User: Which surface of the DUF427 domain-containing protein does this nanobody cover?

Target: MVKVYLNDVLVAEGENPPVVEGNYYFPPSAIKKEYFTDSQTHTTCPWKGKASYYNLNVGETNVNDAAWYYPAPKDAAKNIEGHVAFYKNKVVIKE

Starting nanobody: QWQLVESGGGLVQAGGSLRLSCTASGFLSRFSTVGWYRQTAGNEREWVALIIDGSIIKYADSVKGRFTISRDNAKNTVYLQMNSLKPEDTAVYYCTAIKGIRGPLFEDYWGQGTPVTVSS

The predicted pose of the binder on its target:
Amino acid sequence: MVKVYLNDVLVAEGENPPVVEGNYYFPPSAIKKEYFTDSQTHTTCPWKGKASYYNLNVGETNVNDAAWYYPAPKDAAKNIEGHVAFYKNKVVIKE
Amino acid sequence: QWQLVESGGGLVQAGGSLRLSCTASGFLSRFSTVGWYRQTAGNEREWVALIIDGSIIKYADSVKGRFTISRDNAKNTVYLQMNSLKPEDTAVYYCTAIKGIRGPLFEDYWGQGTPVTVSS
């Protein structure tokens, strides 16, 4: 069970989330959507495709671009479609 | 001046084989993802085979069972063994190396490409 926290509040948890390039990718069902808002930030990876970003909002704490996901990944990354990964310096990840 | 140099391309008859090599000017082990793409005229580069996180191997459906990717970190070289070649495999083949920076951000490096022509 891998858990993700912001200010000691659980924002995501999943059993054996896929690991790609050193990042846990949580299925959409594993995130607590009330803490996530859409960001306008996008980046593009040659083999994963276009990443969209989320901001995290927990109480008074707002962290821009704390997480990313691939809503329409390229074929090589289909296994993480819609899965959410987190910046390790912006959240606490516990295994 | 980081560089990737491909070799091994050429003309081959359908059903034949080629082995592509890609040699890096520095330590290939510093890259989380290495592999091969190909491009036909008028189209985007498409992935062919990737080694992800040093050990996870993925192939495009069109090449599964026919192509094998491997790497030799001591020689800073990535290989693509292409068997049972079809005319549809005709393309310029590009070697790539991708280094993650932070989150989904990356630096990507590409070779100049090696042409492969498969005649019927």

Advisor: The modelled site is a patch of loops and neighbouring strands that mixes aromatic and charged side chains. Every structure and binding effect here is computed, not measured. Numbering runs sequentially along each chain, without an antibody scheme.

User: Does Ser32Arg, in CDR1, make a better binder than the start?

Advisor: The start has no reliable pose, so Ser32's contacts are unknown. The two are predicted to be on par. The mutant cannot be placed confidently either, and the start remains the working design.

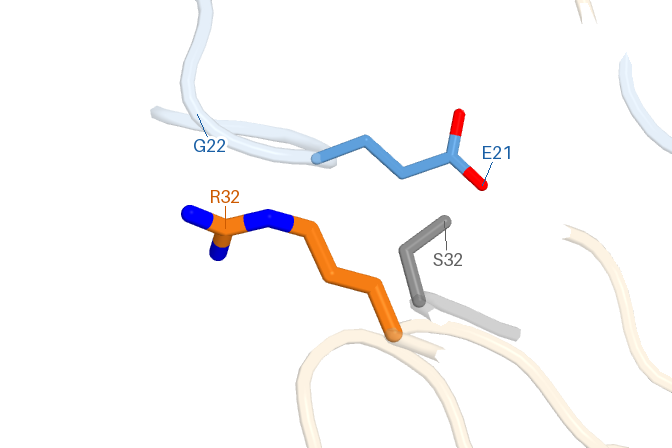
Ser32Arg, with the old side chain gray, the new one orange, and target Glu21 and Gly22 blue. These views use one predicted model apiece and draw its polar contacts as dashes; only those that persist from model to model count as bonds in the text.

User: Does Thr33Val, next door, improve or spoil binding?

Advisor: Thr33 likewise has no assignable contacts. Predicted binding improves greatly. A definite pose appears, with Val33 against target Trp47. Replacing a hydroxyl with a methyl probably suits that aromatic ring. This becomes the working design.

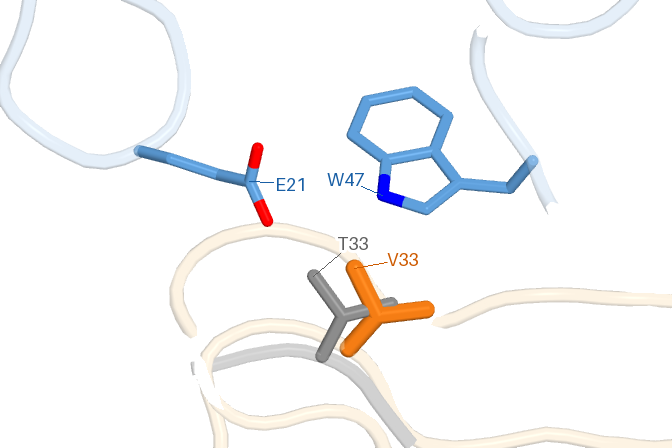
Thr33Val beside target Glu21 and Trp47.

User: How does Phe106Met, in CDR3, affect binding strength?

Advisor: Phe106 rests on target Thr44, Cys45 and Pro46. Predicted strength decreases. Methionine keeps the latter two and trades Thr44 for Glu21, which does not clearly explain the loss. Phenylalanine stays.

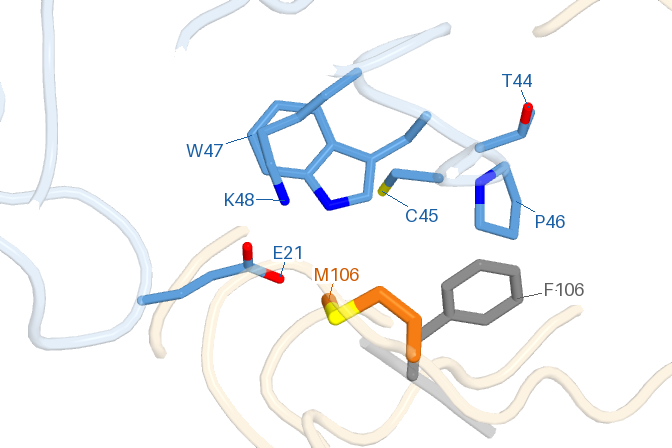
Phe106Met with target Glu21 and Thr44 through Lys48.

User: With Ile98Tyr in CDR3, is the complex more or less stable?

Advisor: Ile98 lies against target Pro46 and Trp47. The complex is predicted to be less stable. Tyrosine touches the same pair, though its larger, rigid ring may fit less comfortably. The mutation is dropped.

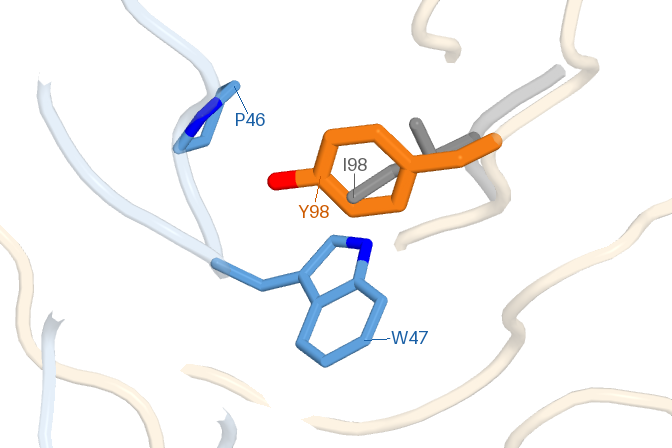
Ile98Tyr beside target Pro46 and Trp47.

User: Are Gly103Asn and Leu105Ile, both in CDR3, worth making?

Advisor: Gly103 grazes target Asn23, Trp68 and Tyr87, while Leu105 meets target Thr43. Probably not: binding is predicted to fall. The pose becomes uncertain. Crowding at 103 or altered branching at 105 could be responsible, and neither is kept.

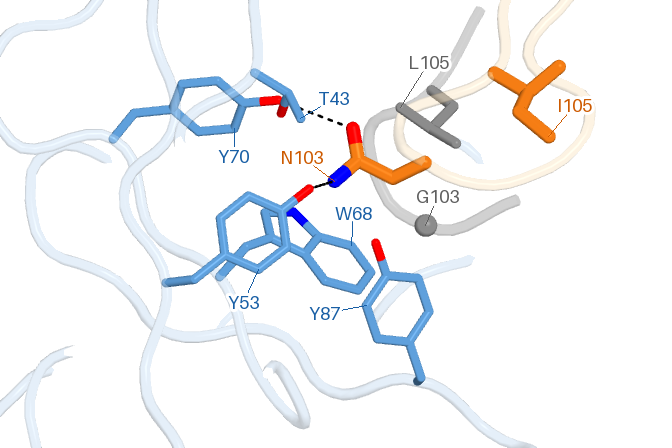
Gly103Asn and Leu105Ile near target Thr43, Trp68 and Tyr87.

User: Is the CDR3 mutant Asp108Tyr a better binder?

Advisor: Asp108 lightly touches target Pro46. The mutant is predicted to be far poorer, and has no dependable pose. So light a contact hardly explains that, though the ring may be too bulky. Aspartate stays.

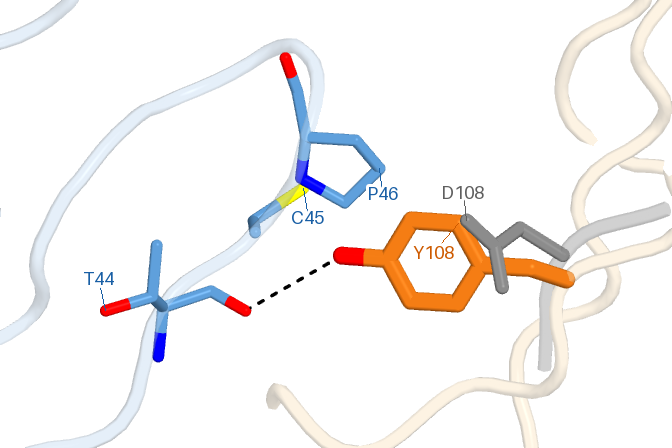
Asp108Tyr near target Thr44, Cys45 and Pro46.

User: Does Pro104Ile, also in CDR3, help or harm binding?

Advisor: Pro104 nestles among target Tyr53, Trp68 and Tyr87. Predicted binding suffers greatly, and no clear pose remains. Proline probably both shapes the loop and fits these aromatic rings, so it stays.

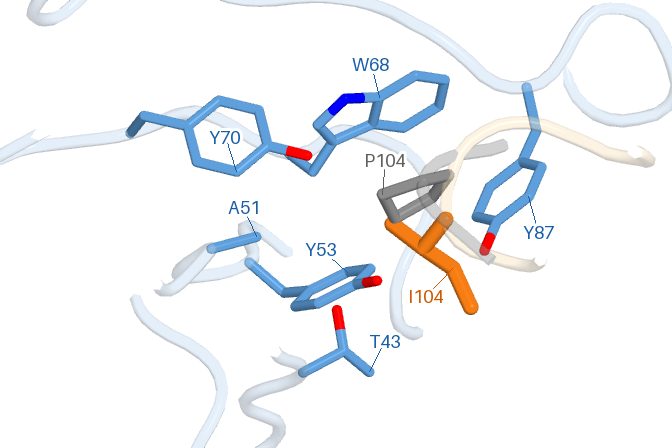
Pro104Ile among target Tyr53, Trp68 and Tyr87.

User: What do Lys58Leu in CDR2 and Gly103Tyr do to binding strength?

Advisor: Lys58 lies against target Ala76, hydrogen bonding to its backbone and to target Asn79. Gly103 skims target Asn23, Trp68 and Tyr87. Predicted strength drops sharply, leaving the pose unresolved. Lost hydrogen bonds, added bulk or both could explain it. Neither mutation carries forward.

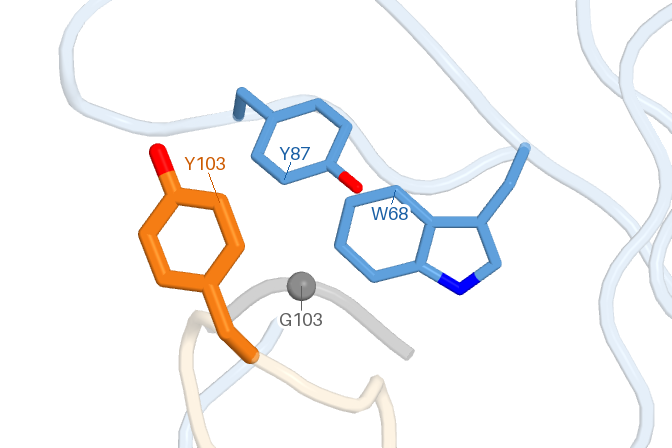
Gly103Tyr near target Trp68 and Tyr87, with the mutant laid onto the earlier design's pose.

User: Would Ile57Thr in CDR2 plus Phe106Tyr change the complex's stability?

Advisor: Ile57 has no consistent target contact, and Phe106 covers target Thr44 through Pro46. Predicted stability is about equal. Thr57 also lacks a steady partner, while Tyr106 retains target Cys45 and Pro46, so the interface seems little altered. The working design stands.

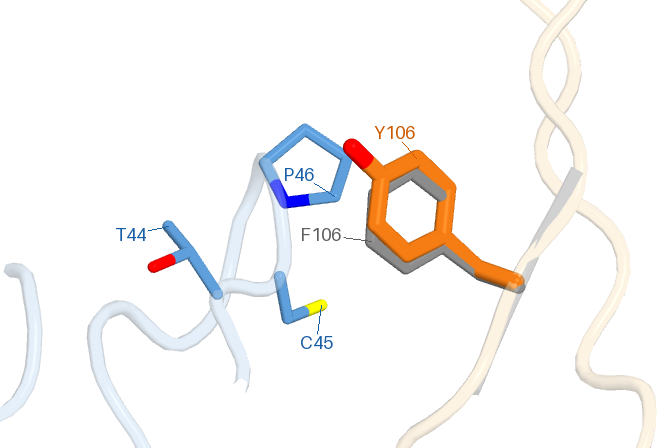
Phe106Tyr beside target Thr44, Cys45 and Pro46.

User: Is Phe106Gly worth it?

Advisor: It removes the ring from those same three target residues. Not for binding: little change is expected. Gly106 only brushes target Pro46, and binder Tyr37 loses its hydrogen bond to that residue's backbone. Perhaps in compensation, binder Pro104 gains contact with target Ala51 and a backbone hydrogen bond to target Tyr70. The working design is unchanged.

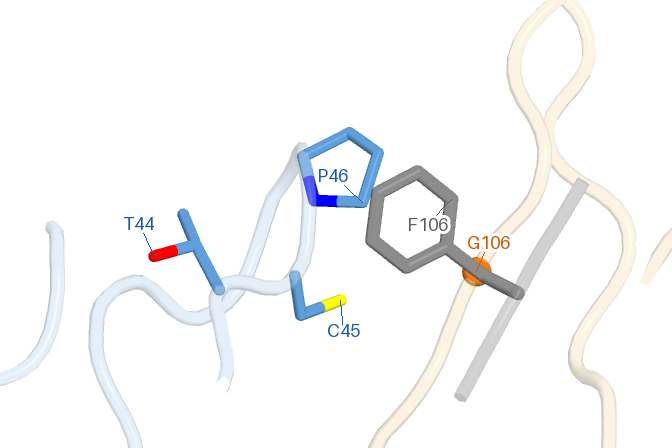
Phe106Gly beside target Thr44, Cys45 and Pro46.

User: Does Ile98Arg together with Phe106Gly make a better binder?

Advisor: Ile98 contacts target Pro46 and Trp47, and Phe106 target Thr44 through Pro46. Yes, the mutant is predicted to bind better, and both mutations are kept. Arg98 forms a salt bridge with target Glu21, despite the nearby positive charge of target Lys48. Gly106 has no steady contact.

Elsewhere, binder Tyr37 settles against target Pro46 and binder Glu46 pairs with target Lys74. However, binder Asp61 nears the like-charged target Asp75, and binder Lys58 loses its bond to target Asn79. Since Phe106Gly alone is neutral, arginine probably drives the gain, though glycine may give it room.

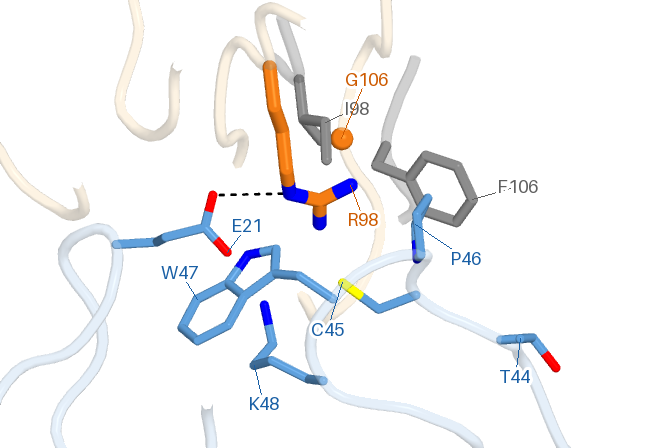
Ile98Arg and Phe106Gly with target Glu21 and Thr44 through Lys48.

User: Does Gly106Ile now improve or spoil binding?

Advisor: Gly106 has no regular partner on the target. Predicted binding is badly spoiled, with no trustworthy pose. A side chain branched near the backbone may distort the loop or crowd binder Arg98. Glycine stays.

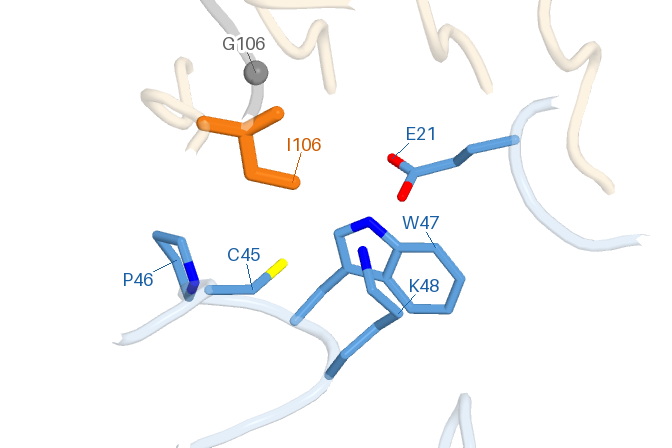
Gly106Ile near target Glu21 and Cys45 through Lys48.

User: What is the impact of Arg98Ser on binding strength?

Advisor: Arg98 pairs with target Glu21, close to target Lys48. Predicted strength decreases steeply, and the pose becomes uncertain. Short, neutral serine cannot make the salt bridge, which likely explains the loss. Arginine stays.

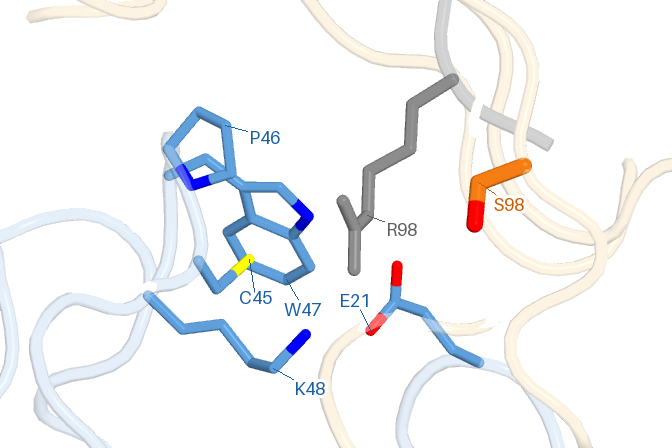
Arg98Ser near target Glu21 and Cys45 through Lys48.

User: Is the complex more or less stable with Arg102Leu in CDR3?

Advisor: Arg102 just reaches target Tyr87 and Lys88. Less stable, by prediction. Leucine sits against target Tyr87 and Asn89, so lost packing is no clear explanation; a polar side chain may suit this spot better. Arginine is retained.

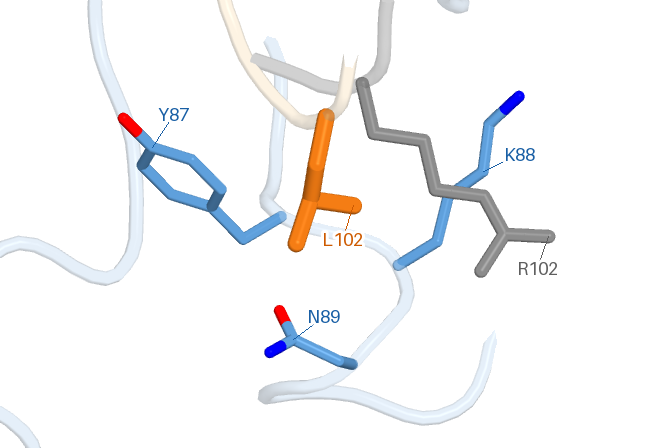
Arg102Leu beside target Tyr87, Lys88 and Asn89.

User: Is Asp53Asn in CDR2 with Gly103Asp worthwhile?

Advisor: Asp53 hydrogen bonds to target Glu21's backbone, and Gly103 brushes target Asn23, Trp68 and Tyr87. Probably not: a large fall in binding is predicted, with no settled pose. Asparagine may accept that bond less well, or aspartate may sit poorly beside the aromatics. The effects cannot be separated, and both mutations are dropped.

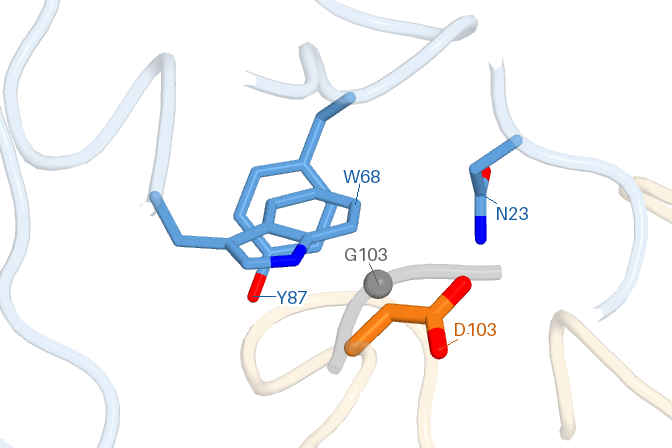
Gly103Asp near target Asn23, Trp68 and Tyr87.

User: Is the CDR2 mutant with Leu50Tyr and Lys58Tyr a better binder?

Advisor: Leu50 leans on target Trp47, and Lys58 on target Ala76. No, it is predicted to be much poorer, and cannot be placed reliably. Either new ring might overfill the interface. Neither is kept.

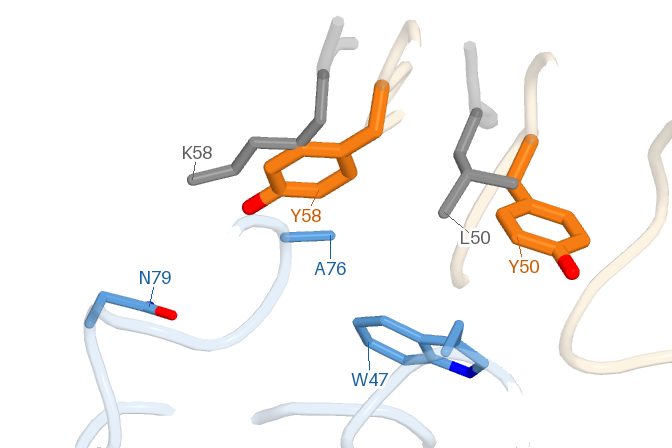
Leu50Tyr and Lys58Tyr near target Trp47, Ala76 and Asn79.

User: Do Arg98Lys and Gly100Pro, in CDR3, help or harm binding?

Advisor: Arg98 forms its salt bridge with target Glu21, which Gly100 grazes. Together they are predicted to harm it. Lys98 keeps the bridge, still near target Lys48, while Pro100 has no steady contact. Binder Lys58 regains target Asn79, but binder Glu46 loses target Lys74, and the binder's Trp47 and Asp61 part from target Asp75. The binder may shift, though this pair alone cannot show which mutation is responsible. The working design stands.

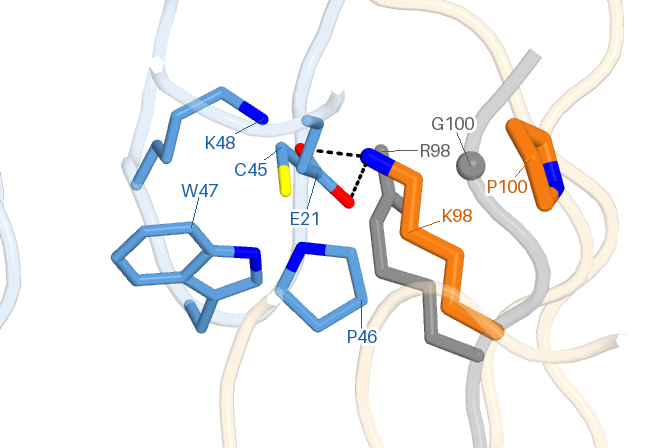
Arg98Lys and Gly100Pro with target Glu21 and Cys45 through Lys48.

User: What does Gly100Pro alone do to binding strength?

Advisor: Gly100 makes only that light contact with target Glu21. Predicted strength increases, and the mutation is kept. Pro100 has no consistent target partner, but binder Arg98 gains contact with target Cys45, while binder Glu46 loses its bridge to target Lys74. Proline may stiffen CDR3 in a useful shape. This also points to lysine as the cause of the previous loss.

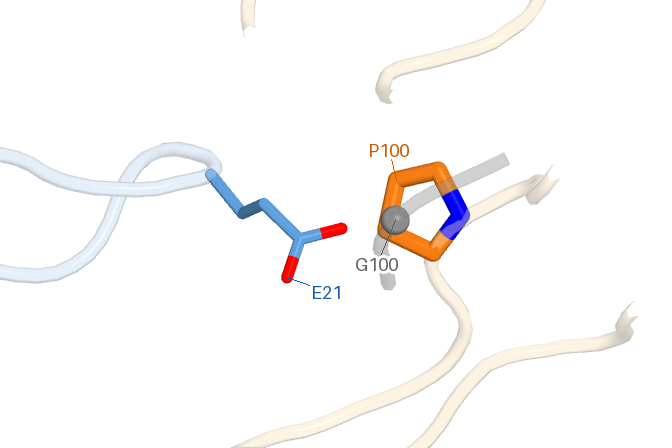
Gly100Pro near target Glu21.

User: Which design comes out best overall?

Advisor: The one carrying Thr33Val, Ile98Arg, Gly100Pro and Phe106Gly. It has a confidently modelled interface and is predicted to bind far better than the start.

Final nanobody: QWQLVESGGGLVQAGGSLRLSCTASGFLSRFSVVGWYRQTAGNEREWVALIIDGSIIKYADSVKGRFTISRDNAKNTVYLQMNSLKPEDTAVYYCTARKPIRGPLGEDYWGQGTPVTVSS

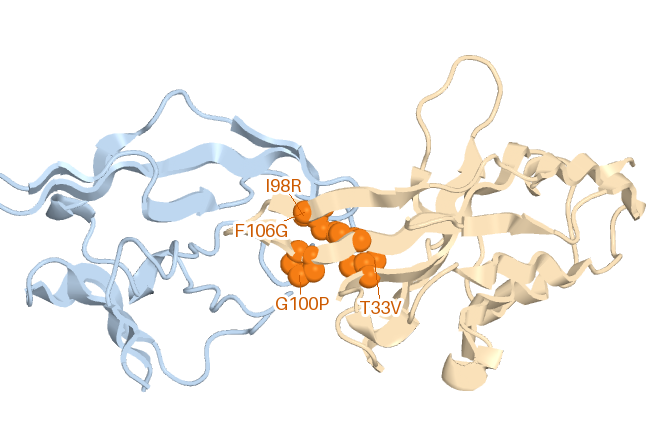
The final complex, with the target pale blue, the binder pale orange and side chains that differ from the start as orange spheres.

User: What does this target want from a binder?

Advisor: The predictions favor aliphatic side chains around target Trp47, supplied by binder Val33, Leu50 and Ile52. Target Glu21 calls for polar partners: binder Arg98 makes a salt bridge, Ser32 a hydrogen bond, and Asp53 a bond to its backbone. Charge alone seems insufficient at 98, since lysine does less well.

In CDR3, they favor Pro104 against target Trp68 and Tyr87, Gly103 bonding through its backbone to target Asn23, and Pro100, probably for loop shape. Binder Arg102, Leu105 and Asp108 rest on target Tyr87, Thr43 and Pro46, respectively. Outside that loop, binder Tyr37 and Lys58 hydrogen bond to the target's backbone.

On the binder, the predictions argue against threonine at 33, serine or tyrosine at 98, leucine at 102, isoleucine at 104, methionine or isoleucine at 106, and tyrosine at 108. Replacing Gly103, Leu50 or Lys58 also looks risky, though that evidence comes only from paired mutations.